# Fitting a minibinder to an HTH hxlR-type domain

The surface this binder covers is made of two helices and a neighboring pair of strands joined by a loop. It belongs to an HTH hxlR-type domain-containing protein from the Bacteroidota/Chlorobiota group.

Target sequence: MNKYQLNGAIYYCPVDLTLSVIGGRWQGLVIWTLRNEAKRFNEIKRSLVTINDKMLSQTLKKLVGQEILNRKSYNSIPPKVEYSLSERGKELLPVFELMQNWGEENNVEHSSR

The binder has 63 residues and three helices.

Starting sequence: DDEDALEDFVFEDLFPMVANILLDGGGSADAQDDARLLASFARQIPEEFRRFLRRARRRLRQD

A model of the two together, with the target as the first chain:
């Protein structure tokens, strides 16, 4: 039986391991909103609409710790922080494109007949 | 008003640094870097920094 390990956990299905990275309420959406450019905290928050500050802070810290996002602090006045996808995080984008296609085909507005 | 809008823009840039420190407890390398940058900023504009810390702590405690 094959074992797959990530972040101190053992998985027997690689899909389950991937869901540990992208499957929470907000993790996938954060990754998706960063697909084209680096963004600051409030730019990400505005893209997600209903997330609160605490949840977004926790989600970003998790994804940075998993090396899915890069976090860059600038020594400007005032200091600022930007988030971007790492190279590893960019490898998830084809998965999200398929998820987006499915969502576009399977929603109420598309399915109204 | 204009002064409140400017302070809101500065707060937006600083908030993720404060949140990173508070959520981590200061243990990670990036939280330590953020603390150093904030300390430098705080020495330059100490009254504004204290106001931003109070706002940041309130937002992290809400709900």
């Amino acid at each position: 039986m094959n074992k797959y390990q990530l972040n101190g956990a053992i998985y027997y299905c690689p899909v389950d391991l991937t869901l540990s990275v992208i499957g929470g309420r907000w993790q996938g959406l954060v990754i998706w909103t960063l697909r084209n450019e680096a963004k600051r905290f409030n730019e990400i928050k505005r893209s997600l609409v209903t997330i609160n500050d605490k949840m977004l802070s926790q989600t970003l810290k998790k994804l940075v710790g998993q090396e899915i996002l890069n976090r860059k602090s600038y020594n400007s006045i005032p200091p600022k922080v930007e988030y971007s996808l790492s190279e590893r995080g960019k490898e998830l984008l084809p998965v999200f494109e398929l998820m987006q296609n499915w969502g576009e085909e399977n929603n109420v507005e598309h399915s109204s007949r | 008003d204009d002064e409140d809008a400017l302070e809101d823009f500065v707060f937006e840039d600083l908030f993720p640094m404060v949140a990173n420190i508070l959520l981590d407890g200061g243990g990670s390398a990036d939280a330590q870097d953020d603390a150093r940058l904030l300390a430098s900023f705080a020495r330059q504009i100490p009254e504004e920094f204290r106001r931003f810390l109070r706002r940041a702590r309130r937002r992290l405690r809400q709900d």

Every structure and effect here is computed, not measured, with outcomes drawn from comparisons of predicted interfaces. Each mutant is compared with the parent sequence, meaning the best design so far. Edits always refer to binder residues.

## The binder's tail and helices

Q: The starting design has no reliable placement on the target, so its residues have no contacts to go by. What does D63Q, which removes an acidic side chain from the tail, do?

A: Computed binding goes down. The mutant cannot be placed reliably either, so no contact explains why.

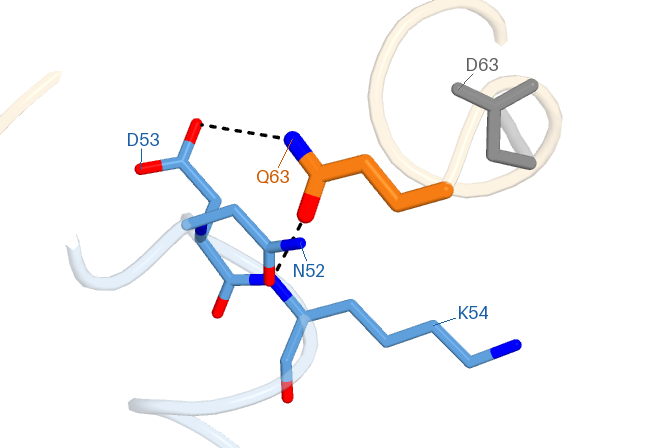
D63Q near target N52, D53 and K54, with the old side chain in gray, the new one in orange and target residues in blue. Throughout, dashed lines are the polar contacts of just the one model drawn; the discussion ignores those that don't recur across predictions.

Q: What about L6F, which puts an aromatic ring early in the first helix?

A: The edit is predicted to be harmful, and the binder's position stays uncertain.

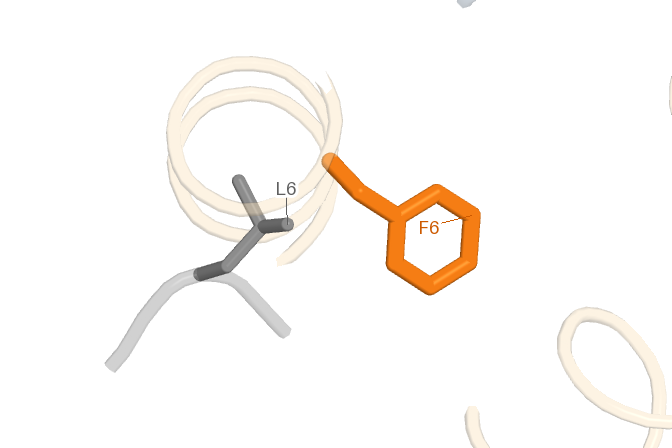
L6F, with no target residue close enough to be drawn.

Q: D34T swaps an acid in the second helix for a neutral, branched side chain. How does it fare?

A: This mutant is predicted to bind more weakly, again without a dependable interface to interpret.

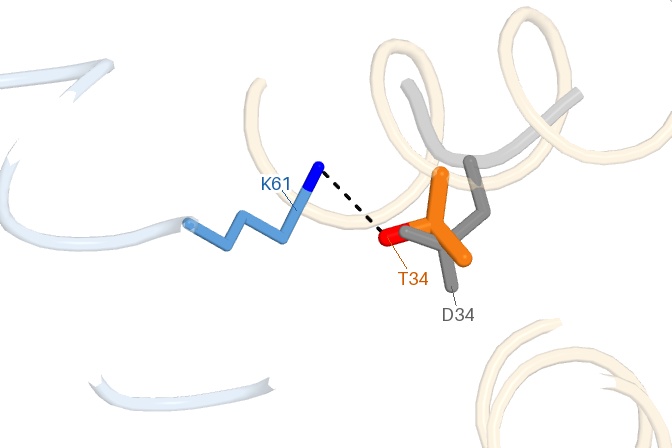
D34T with target K61.

Q: E12D+F15A+L60Q shortens an acid, removes a ring and makes a third-helix position polar. What is the net effect?

A: Computed binding falls. No clear complex emerges, and the loss cannot be assigned to any one edit.

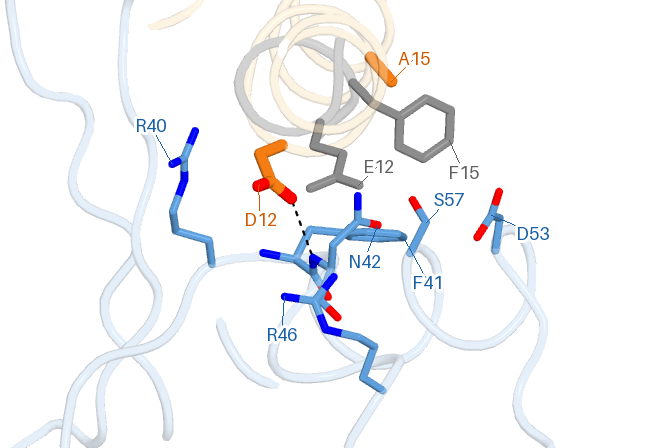
E12D+F15A with target R40, F41, N42, R46, D53 and S57.

Q: What happens when M17E replaces a flexible, nonpolar side chain in the first helix with a charged one?

A: The change is predicted to be harmful. With the placement still unresolved, the cause is unclear.

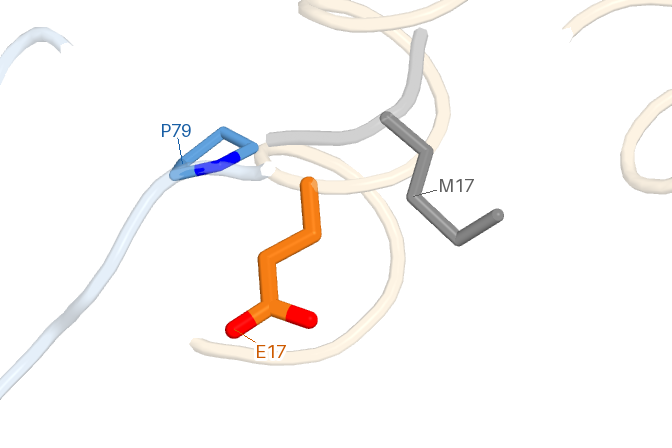
M17E with target P79.

Q: L23A trims a leucine near the end of that helix. Which way does binding move?

A: Computed binding goes down, with no trustworthy contacts to account for it. The starting design remains the parent sequence.

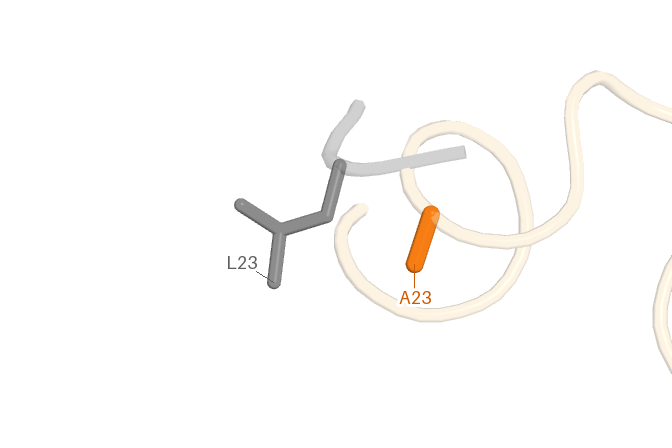
L23A, with no target residue near enough to show.

## The first helix against the target

Q: D13L exchanges a first-helix acid for a nonpolar side chain of similar shape. What follows?

A: The mutant is predicted to bind more tightly and becomes the parent sequence. The binder now takes a definite position, with its L13 resting against target R40 and P78. A proline ring and the carbon stem of an arginine both offer surface that suits leucine, although the gain could come from losing aspartate as much as from adding leucine.

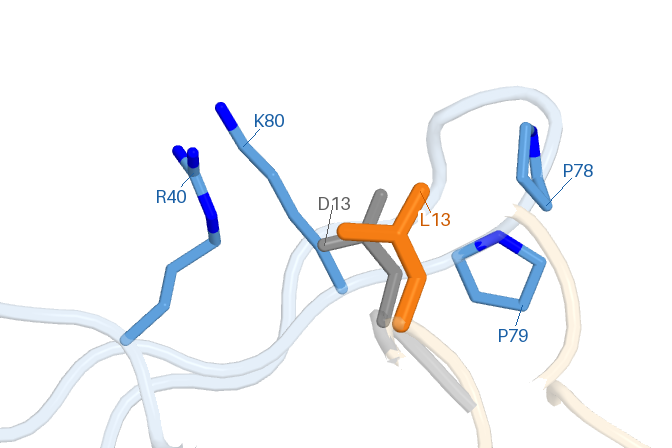
D13L with target R40, P78, P79 and K80.

Q: What does L13F do, putting a larger ring where leucine meets target R40 and P78?

A: It is predicted to be harmful, so leucine stays. The placement becomes uncertain again, suggesting that phenylalanine is too bulky or rigid for this spot.

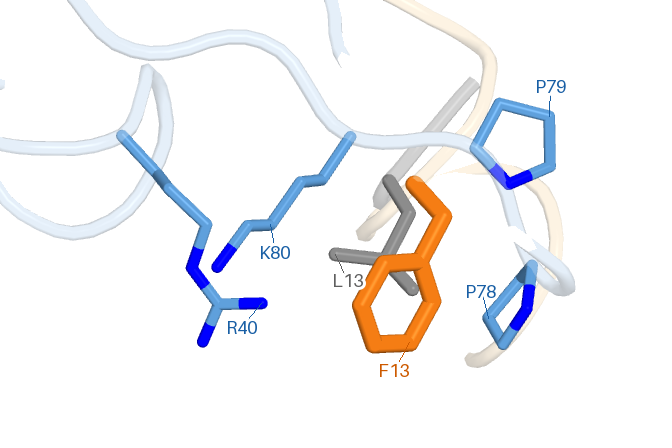
L13F with target R40, P78, P79 and K80.

Q: Binder D24 lies against target K61 and forms a salt bridge with it. What comes of D24N, which keeps the shape but removes the charge?

A: Computed binding goes up sharply, and the edit is carried forward. Binder N24 hydrogen-bonds to the backbone and side chain of target S57 and touches target Q58 and K61. Unlike aspartate, an amide can donate hydrogen bonds as well as accept them, which may explain the gain.

Other contacts shift too. Binder L14 reaches target P78, binder D30 pairs with target K61, and binder R59 hydrogen-bonds to target N42. Binder N20 and D34 lose hydrogen bonds to target K61 and S73, respectively, and binder L60 leaves target K54.

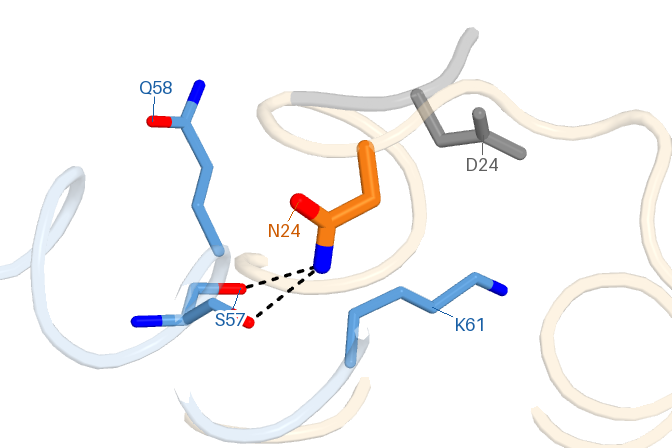
D24N with target S57, Q58 and K61.

## Around target D53 and along the strands

Q: In this parent sequence, binder D63 touches target N52 and D53, hydrogen-bonding to the latter's backbone despite their like charges. How does D63Q fare now?

A: The mutant is predicted to bind far more weakly and has no settled position. Relieving charge repulsion might be expected to help, so the contacts offer no simple explanation.

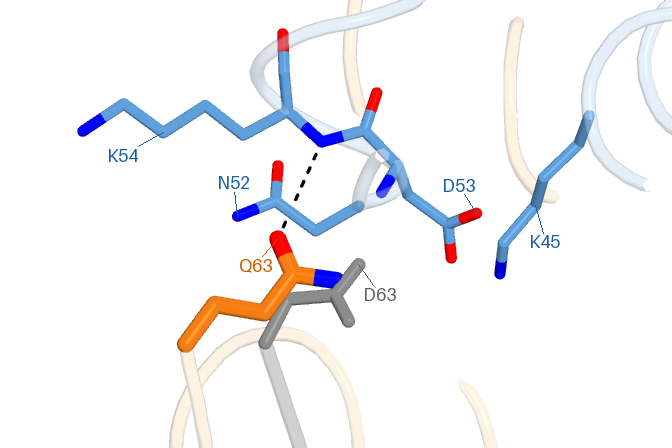
D63Q with target K45, N52, D53 and K54.

Q: Binder A19 only grazes target S57. What is the effect of enlarging it with A19L?

A: Computed binding drops steeply, and the edit is not kept. The complex is too uncertain to show what the leucine does.

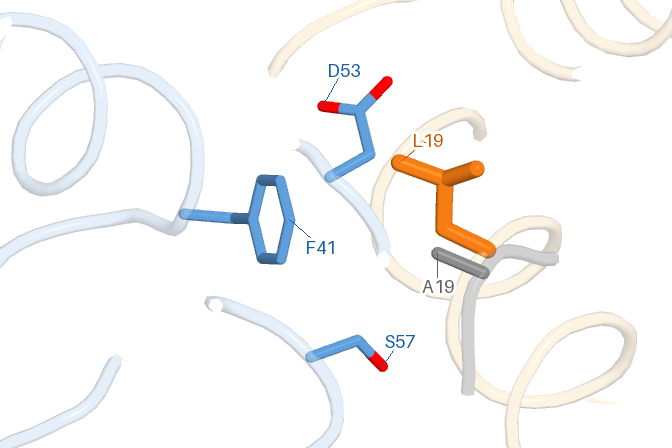
A19L with target F41, D53 and S57.

Q: Binder L6 makes no lasting contact, binder L13 meets target R40, P78 and K80, and binder D63 meets target N52 and D53. What does L6F+L13D+D63Q do?

A: The combination is predicted to be very harmful and leaves no reliable interface. D63Q alone already causes a large loss in this parent sequence, so the cost of the other edits is unknown.

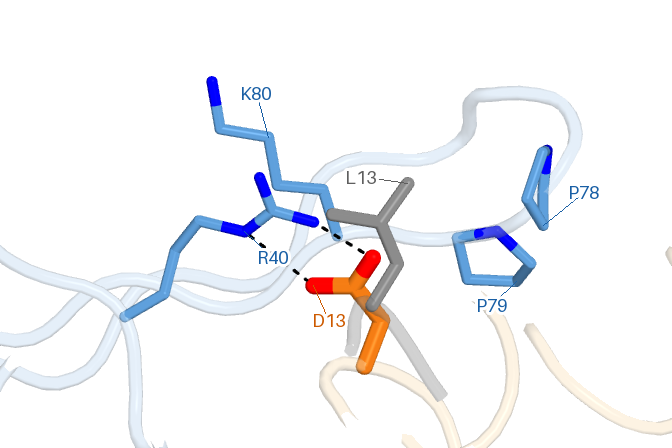
L13D with target R40, P78, P79 and K80.

Q: L13D+L37R+D63Q repeats two of those edits and adds a positive charge where binder L37 lies against target N75 and P79. What results?

A: Much weaker binding is predicted, and the binder again lacks a clear placement. Arginine may be a poor substitute beside a proline, but this mutant does not isolate its effect.

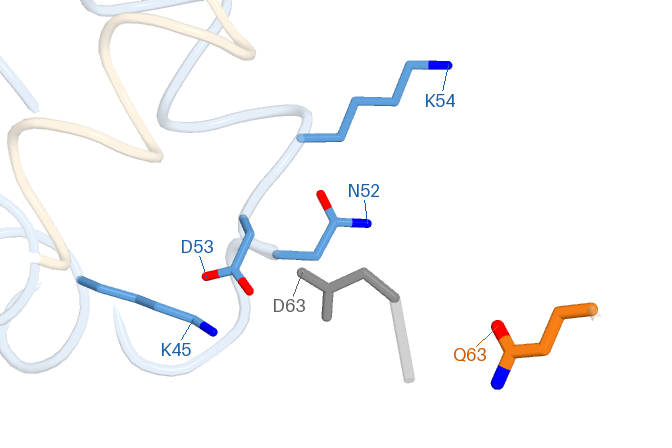
The D63Q edit of this mutant, with target K45, N52, D53 and K54.

Q: Binder D34 forms a salt bridge with target R71. What if D34Q puts a longer, neutral amide there?

A: Computed binding goes down a long way, and the position on the target becomes doubtful. Since threonine was also unfavorable here, the negative charge probably matters. Aspartate stays.

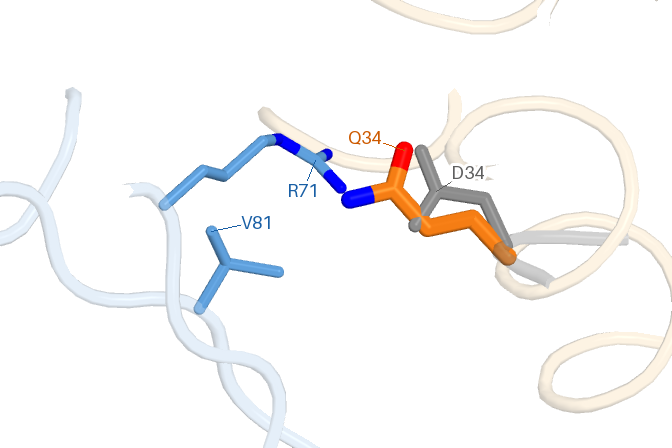
D34Q with target R71 and V81.

## The target's proline loop and helical face

Q: Binder F9 just brushes target P78. How does F9R, from aromatic to positively charged, compare?

A: It is predicted to be harmless, with binding about level, and the parent sequence is unchanged. Binder R9 finds no steady partner, and the salt bridge from binder D30 to target K61 disappears. Position 9 seems to be peripheral.

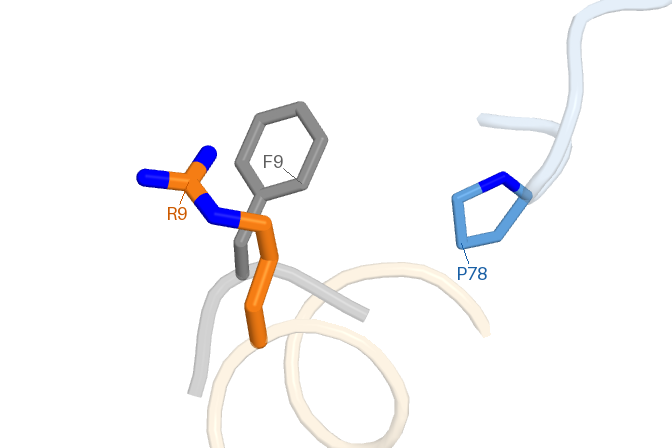
F9R with target P78.

Q: F9R+A19L+D63Q alters the light contacts with target P78 and S57, together with the tail's contacts with target N52 and D53. What do these edits do jointly?

A: Together they are predicted to be helpful, and this mutant becomes the parent sequence. Binder L19 nestles against target F41 and D53, binder Q63 only skims target D53, and binder R9 has no stable contact. Binder M17 gains target K80, while binder L14, F15 and D30 lose their contacts with target P78, F41 and K61, respectively.

Leucine may take over from binder F15 in covering target F41, and glutamine removes a like-charge pairing. Yet singly, one edit was neutral and two were strongly unfavorable. The contacts do not explain that reversal, so the credit belongs to the combination.

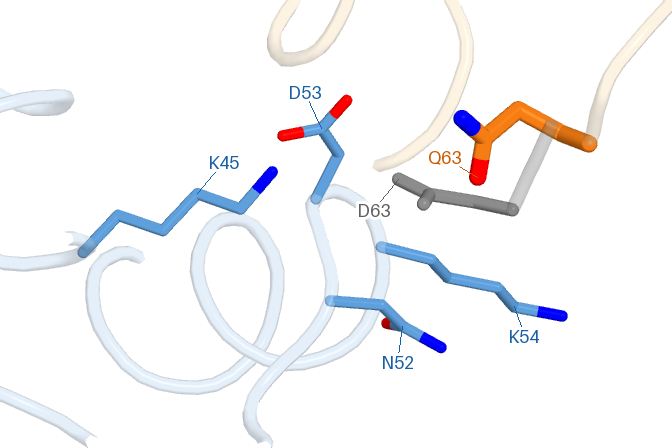
D63Q within the triple mutant, with target K45, N52, D53 and K54.

Q: Binder L13 now rests on target P78 and K80. What happens when L13G removes its side chain?

A: Computed binding hardly changes, and the parent sequence keeps leucine. Binder G13 makes only glancing contact with target R40, P79 and K80, while binder V10 picks up target P78. Binder E12 loses its salt bridge to target R40, and binder F41 and Q44 leave target I77. Leucine's packing appears dispensable in this background, so the earlier gain may owe more to removing aspartate.

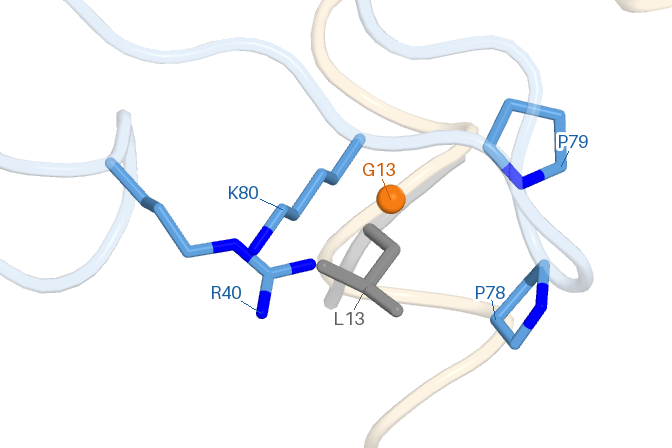
L13G with target R40, P78, P79 and K80.

## The whole interface

The best design overall carries F9R+D13L+A19L+D24N+D63Q. It has a confidently modelled interface and is predicted to bind far more tightly than the starting design.

Final sequence: DDEDALEDRVFELLFPMVLNILLNGGGSADAQDDARLLASFARQIPEEFRRFLRRARRRLRQQ

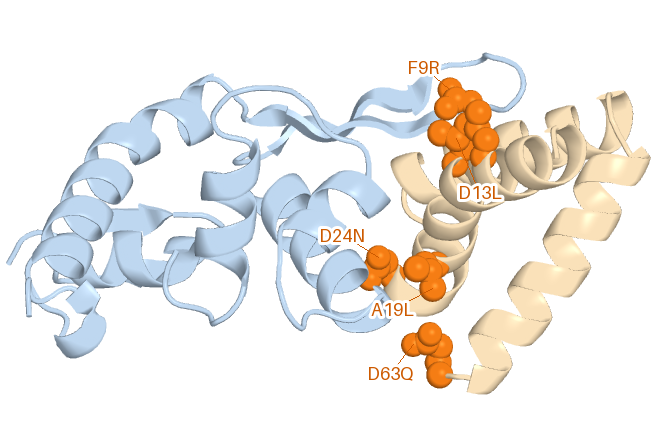
The whole final complex, with the target in pale blue, the binder in pale orange and side chains that differ from the start as orange spheres.

The predictions favor mostly nonpolar coverage of target I77, P78, P79 and K80, supplied by binder L13, L14, M17, L37, F41 and I45. On the target's helices, binder P16 and L19 cover target F41, and binder L23 meets target K54. Several of these positions were never edited alone, so their roles are inferred from the structure.

Polar contacts need matching site by site. The predictions favor a neutral asparagine at binder position 24 for hydrogen bonds to target S57, but an aspartate at binder position 34 opposite target R71. Binder E12 adds modelled salt bridges to target R40 and R46.

The predictions argue against neutralizing binder D34 and against aspartate or phenylalanine at binder position 13, where leucine is suitable and glycine is tolerated in the final background. They also disfavor A19L or D63Q alone, supporting those edits only together and in the company of F9R.